The starting design was a nanobody set against the 19 kDa protein of the signal recognition particle from a TACK group archaeon, and it held on mainly through its long CDR3 loop. Every structure and binding outcome here was computed, and none was measured.

Target sequence: MRKLDKFIIWPVYFDINKTRKEGRRVPKNLAVVSPKILEVKEAADKLGLENEVNLEAHFPKMPWAKMGMLMVEKRESKEELIQDLARHLQKIKSQQAAQLAKR

Starting binder: QVQLQESGGGLVQPGGSLRLSCAASGFTFSDEDMYWVRQAPEKGLEWVSTISDDGSKTYYKDSVKGRFTVSRDNAKNTLYLQMNSLKPEDAAQYYCAKEAGDEIPEDYDGKYPFYRGQGTQVTVSS

Co-folded model of the target and the binder:
Amino acid sequence: MRKLDKFIIWPVYFDINKTRKEGRRVPKNLAVVSPKILEVKEAADKLGLENEVNLEAHFPKMPWAKMGMLMVEKRESKEELIQDLARHLQKIKSQQAAQLAKR
Amino acid sequence: QVQLQESGGGLVQPGGSLRLSCAASGFTFSDEDMYWVRQAPEKGLEWVSTISDDGSKTYYKDSVKGRFTVSRDNAKNTLYLQMNSLKPEDAAQYYCAKEAGDEIPEDYDGKYPFYRGQGTQVTVSS
């Protein structure tokens, strides 16, 4: 088996409405409502991380739907990466909410 | 090294039944959710069924619900798929699968990051 030099990141890792068994990998105080793959990509871009999106990917625990996955360069541990992404994803979601309120 | 060996495929008439088995080794079977996926000729992989690590939760593709039953025996490291009321549309190569986790497997098809076996053929005569 050949190992890619990137981590797999799924939007469900950050979903406040999923249990850890269902795929959430952050505590609820770092989670967001309805995380989208392109929002997770934006978070990785803001961290300056090389990354690639696969929109056709199915999360194993929800295989009936195309969740999409992000492949991110290995710079730190996967758990550190997930926490950094979560914090930036919360900022992105907060900024989106503020923009909708203005417009 | 993850090893998955499917068996139990064959030729059946429409309405018939087959029971697939998958022998697993190279990982702690009882810690892993397990999956059945299938592939018809010239089509991509299609998820069929999921069973949780302890067997307490099962999930099915809508088109097989009520006809297929997934089960596992953690003492024997074996996954099963009981297929009843088989239809021509069920004809496919059936694969036992587990999550690849954090790594992308060598034979990744672009949909499911699964490790899977070589598969077993199910043919339904029309």

Numbering runs sequentially along each chain, not by an antibody scheme. Early in CDR3, Asp102 formed salt bridges with target Arg25 and Lys78, while Ile104 and Tyr108 covered a hydrophobic patch including target Ile8 and Met69. Binder residues 111 to 114 followed the target loop running from His58 to Trp64, which binder Tyr35, Trp47 and Glu99 also touched.

The first design changed binder alanine 100 to isoleucine and lysine 111 to glutamate. Ala100 had no stable contact, whereas Lys111 lay against target His58 and shared a backbone hydrogen bond with it. According to the prediction, the pair made the binder worse at holding the target. No reliable pose emerged, and neither edit could be singled out.

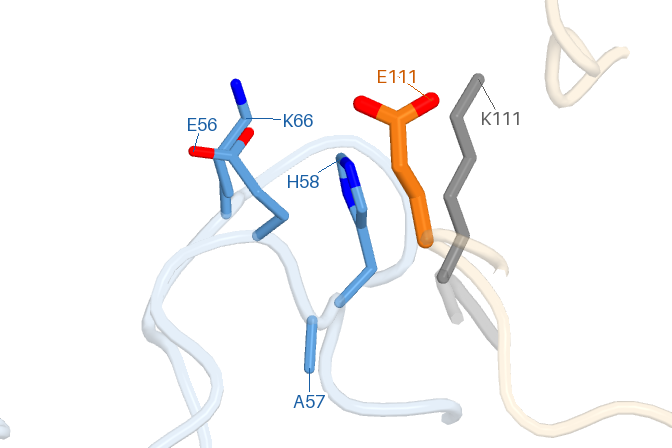
Lysine 111 to glutamate, with the old side chain in gray, the new one in orange, and target Glu56, Ala57, His58 and Lys66 in blue. In every panel, a dashed line is a polar contact in that particular model; a bond that most other predictions lack is treated as absent in the text.

The next design changed tyrosine 112 to lysine and phenylalanine 114 to tyrosine. Tyr112 had rested on target His58 and Pro63, and Phe114 on Pro60. In this variant, the modelled interaction was disfavoured. The binder could not be placed with confidence; perhaps lysine was a poor substitute for a flat ring, though the pair alone could not establish that.

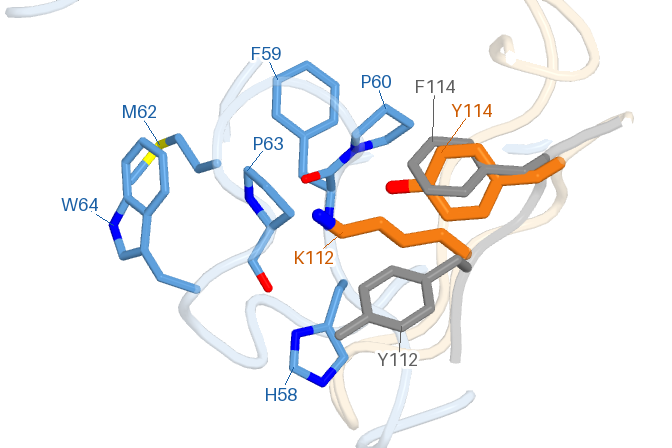
Tyrosine 112 to lysine and phenylalanine 114 to tyrosine, laid onto the earlier pose beside target His58, Pro60 and Pro63.

When lysine 111, the partner of target His58, was changed to asparagine, predicted binding stayed about where it was. Asn111 kept the backbone bond and touched target Glu56. Binder residues 102 and 103 gained polar contacts while packing on target Met1, Pro60 and Pro63 thinned, possibly an even trade. The starting design remained the parent sequence.

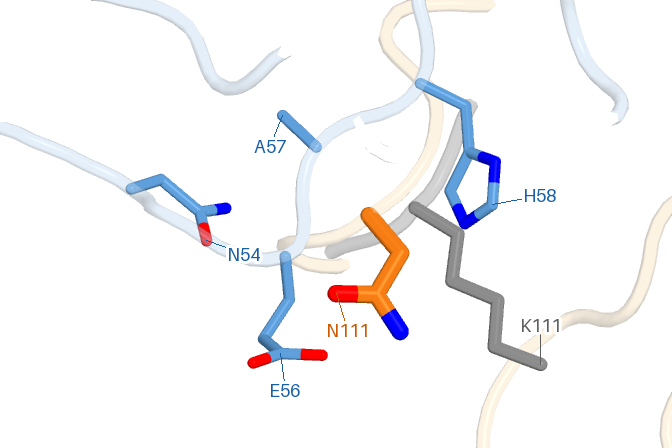
Lysine 111 to asparagine, near target Asn54, Glu56 and His58.

Phenylalanine 114 to tyrosine was then examined alone, at the ring lying on target Pro60. Computed binding was enhanced, and the edit entered the parent sequence. Tyr114 kept the packing and added a hydrogen bond to the Pro60 backbone, which probably outweighed lost contacts with target Met1 and His58. This also pointed to Lys112 as the liability in the earlier pair.

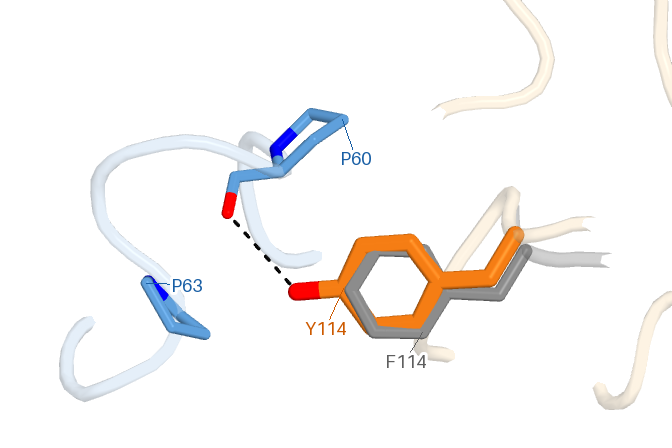
Phenylalanine 114 to tyrosine, with target Pro60 and Pro63.

On this background, lysine 111, still bonded to the backbone of target His58, was changed to asparagine. The prediction made this binder worse at holding the target. It gave no trustworthy pose, so contacts could not explain why a previously tolerated edit now carried a cost.

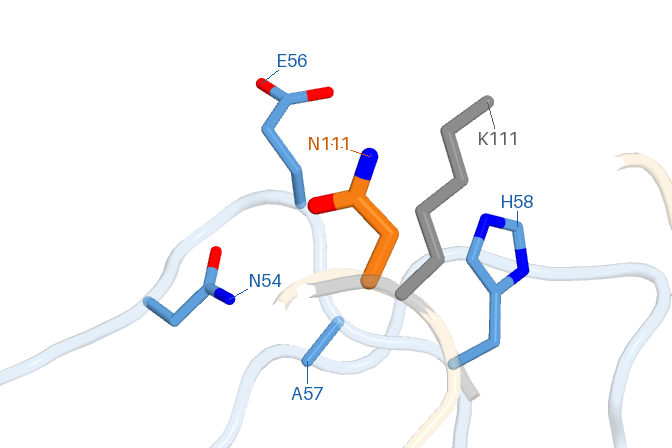
Lysine 111 to asparagine, beside target Asn54, Glu56, Ala57 and His58.

Another design changed lysine 111 to glutamate at that same backbone contact. Interaction with the target was predicted to be disfavoured. The bond to His58 survived, but the new carboxylate sat close to target Glu56, and repulsion between them was the likely cause.

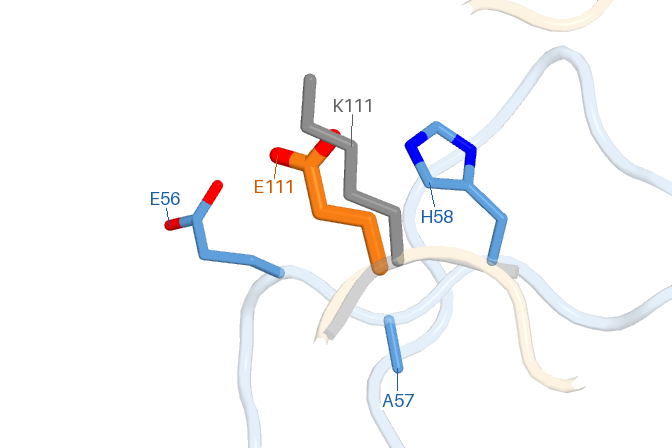
Lysine 111 to glutamate, with target Glu56, Ala57 and His58.

In CDR2, tyrosine 59, which leaned on target Trp64, was changed to arginine. Predicted binding went up, and Arg59 was carried forward. It lay against the same tryptophan. A cation can interact well with an indole ring, although the contacts themselves did not reveal the reason for the gain.

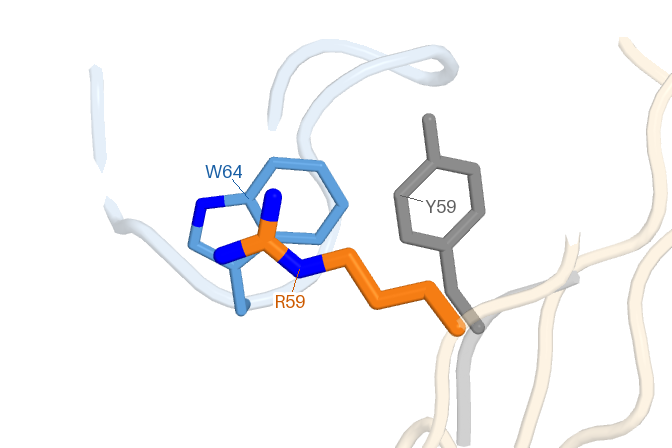
Tyrosine 59 to arginine, beside target Trp64.

Tyrosine 112 to valine was examined next, replacing the ring on target His58 and Pro63. Modelled binding was greatly diminished, with no dependable pose. A short, branched side chain probably could not span those two residues.

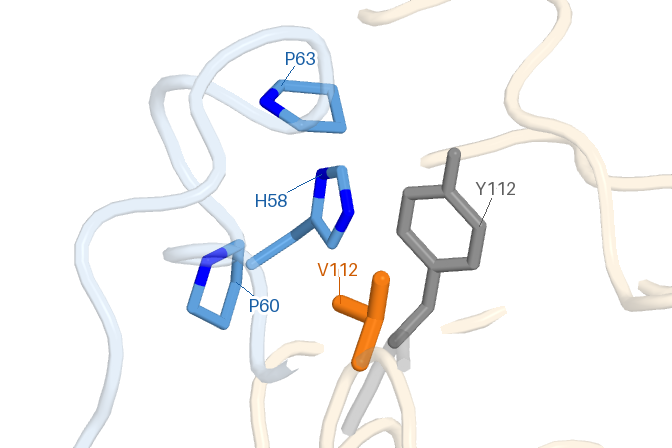
Tyrosine 112 to valine, with target His58, Pro60 and Pro63.

Isoleucine 104, then touching target Leu4 and Ile8, was changed to leucine. According to the prediction, this made the binder better at holding the target, and it joined the parent sequence. Leu104 kept Ile8 and reached Met69 in place of Leu4. Moving the branch one carbon outward presumably fitted the hydrophobic patch better.

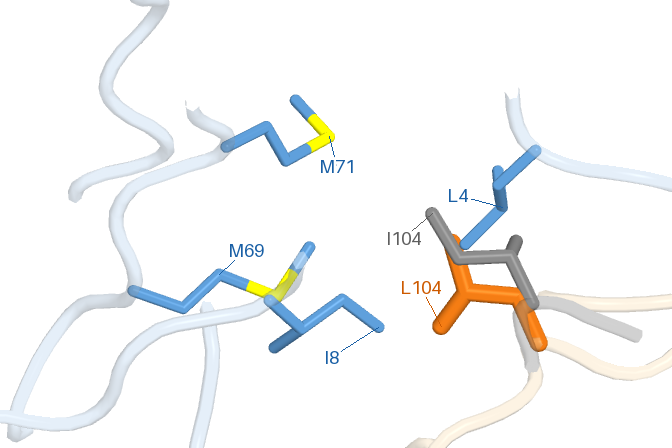
Isoleucine 104 to leucine, among target Leu4, Ile8, Met69 and Met71.

The following design changed aspartate 102 to glutamate and tyrosine 108 to phenylalanine. Asp102 had paired with target Arg25 and Lys78, and Tyr108 had covered Met69. The computed interaction was favoured, and both edits were kept. Glu102 retained the salt bridges and also packed along Lys78, while Phe108 stayed on Met69. Either the longer acid or the less polar ring might have helped.

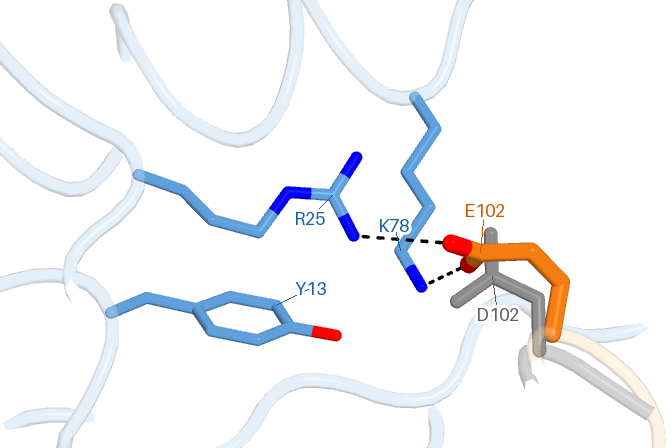
Aspartate 102 to glutamate, with target Tyr13, Arg25 and Lys78.

In this parent sequence, lysine 111 was changed to asparagine, again at the backbone bond to target His58. Predicted binding went down sharply. That bond persisted, so the contacts did not explain the drop. Losing a positive charge near target Glu56 may have mattered, but if so the cost depended on background, since the starting design had tolerated it.

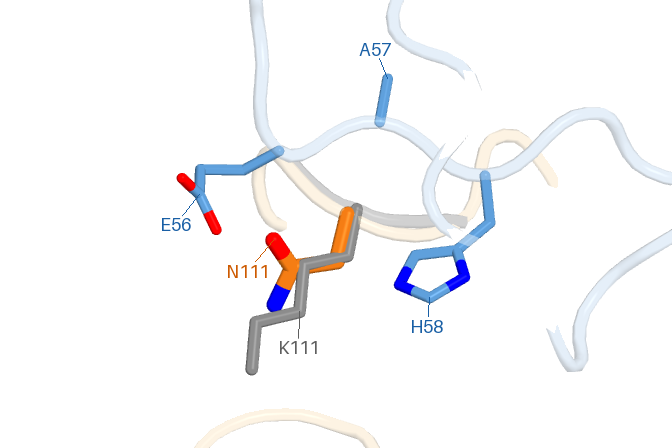
Lysine 111 to asparagine, alongside target Glu56, Ala57 and His58.

Arginine 59 to tyrosine and glutamate 102 to aspartate were examined together, the former at target Trp64 and the latter at Arg25 and Lys78. Expected binding was diminished. Both restored residues kept those partners, though binder Tyr35 lost contact with target Pro63. The result agreed with the earlier benefit of Arg59 but did not isolate position 102.

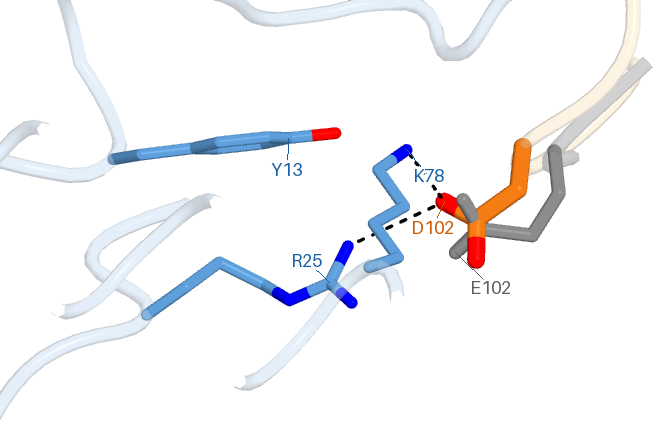
Glutamate 102 to aspartate, near target Tyr13, Arg25 and Lys78.

Tyrosine 112, on target His58 and Pro63, was then changed to phenylalanine. By the prediction, the binder was about as good as before at holding the target, and the parent sequence kept tyrosine. Phe112 touched both residues, suggesting that the hydroxyl contributed little.

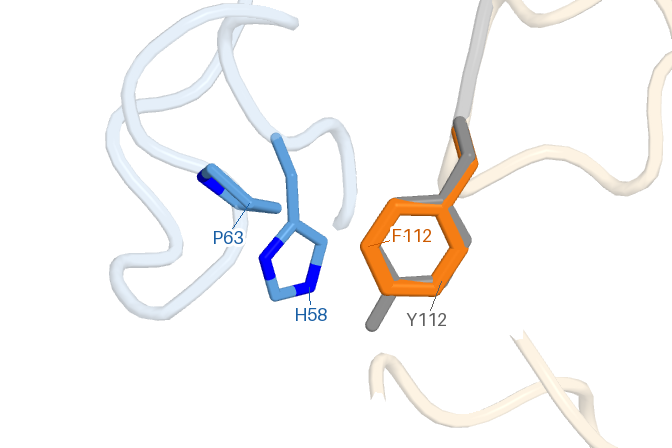
Tyrosine 112 to phenylalanine, with target His58 and Pro63.

At the same contact, tyrosine 112 was changed to leucine. In this variant, the predicted interaction was disfavoured. Leu112 reached target His58 but not Pro63, and a salt bridge gained between binder Asp53 and target Lys21 evidently did not compensate. Taken with lysine, valine and phenylalanine, this suggested that the site preferred an aromatic ring to hydrophobicity alone.

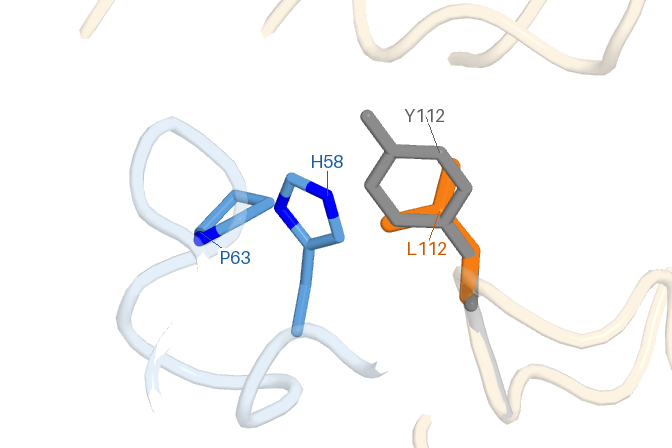
Tyrosine 112 to leucine, beside target His58 and Pro63.

Another design changed glutamate 103 to tyrosine and proline 113 to histidine. Glu103 had only grazed target Leu4 and Ile8, whereas Pro113 nestled against Trp10 and Pro60. Modelled binding went down steeply. The pose shifted, with Tyr103 lying on target Met1, Arg2 and Lys3 and His113 finding no stable partner. Binder Glu102 lost target Arg25, Leu104 lost Ile8, and Tyr35 lost Pro63. Removing the proline may have loosened the loop, or the tyrosine may have drawn it aside.

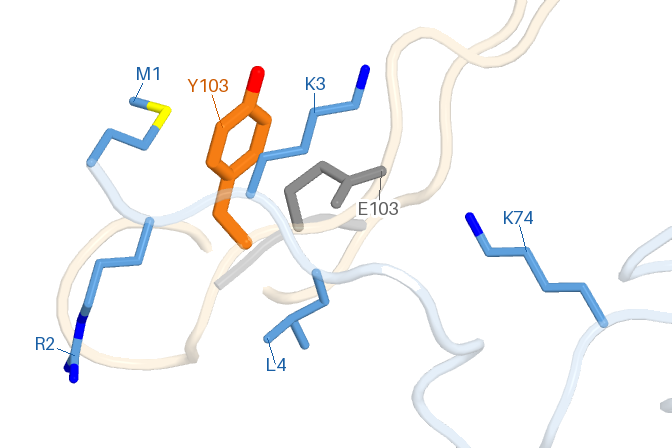
Glutamate 103 to tyrosine, with target Met1, Arg2, Lys3, Leu4 and Lys74.

Tyrosine 114 to phenylalanine was examined at the residue that both covered target Pro60 and hydrogen-bonded to its backbone. Predicted binding was diminished. Phe114 kept the packing without the bond, supporting the inference that the hydroxyl was useful here.

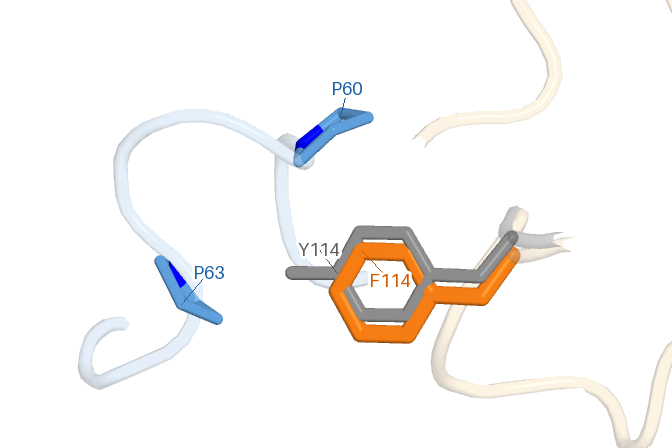
Tyrosine 114 to phenylalanine, near target Pro60 and Pro63.

The best design therefore carried tyrosine 59 to arginine, aspartate 102 to glutamate, isoleucine 104 to leucine, tyrosine 108 to phenylalanine and phenylalanine 114 to tyrosine. It was predicted to bind far better than the start, with a confidently modelled interface.

Final binder: QVQLQESGGGLVQPGGSLRLSCAASGFTFSDEDMYWVRQAPEKGLEWVSTISDDGSKTRYKDSVKGRFTVSRDNAKNTLYLQMNSLKPEDAAQYYCAKEAGEELPEDFDGKYPYYRGQGTQVTVSS

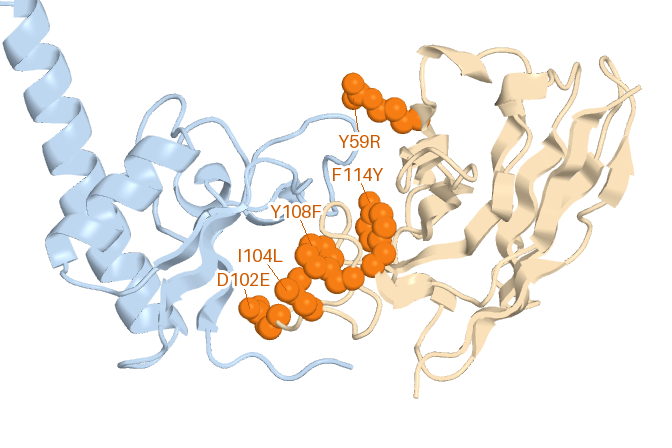
The whole final complex, with the target in pale blue, the binder in pale orange, and side chains that differ from the start as orange spheres.

Against this target, the predictions favoured a binder that lined the His58 to Trp64 loop with rings: an aromatic at 112 spanning His58 and Pro63, and tyrosine at 114 offering a hydroxyl to the Pro60 backbone. They preferred arginine at 59 against target Trp64 and, in the improved backgrounds, lysine at 111 near Glu56. Binder Tyr35, Trp47, Glu99 and Gly110 also supported the interface, though none was varied. On the hydrophobic patch, leucine was preferred to isoleucine at 104. Phenylalanine at 108 on target Met69 and glutamate at 102 facing Arg25 and Lys78 were favoured as a pair. The predictions argued against an acid or asparagine at 111, a non-aromatic residue at 112, losing the hydroxyl at 114, and combining tyrosine at 103 with histidine in place of Pro113.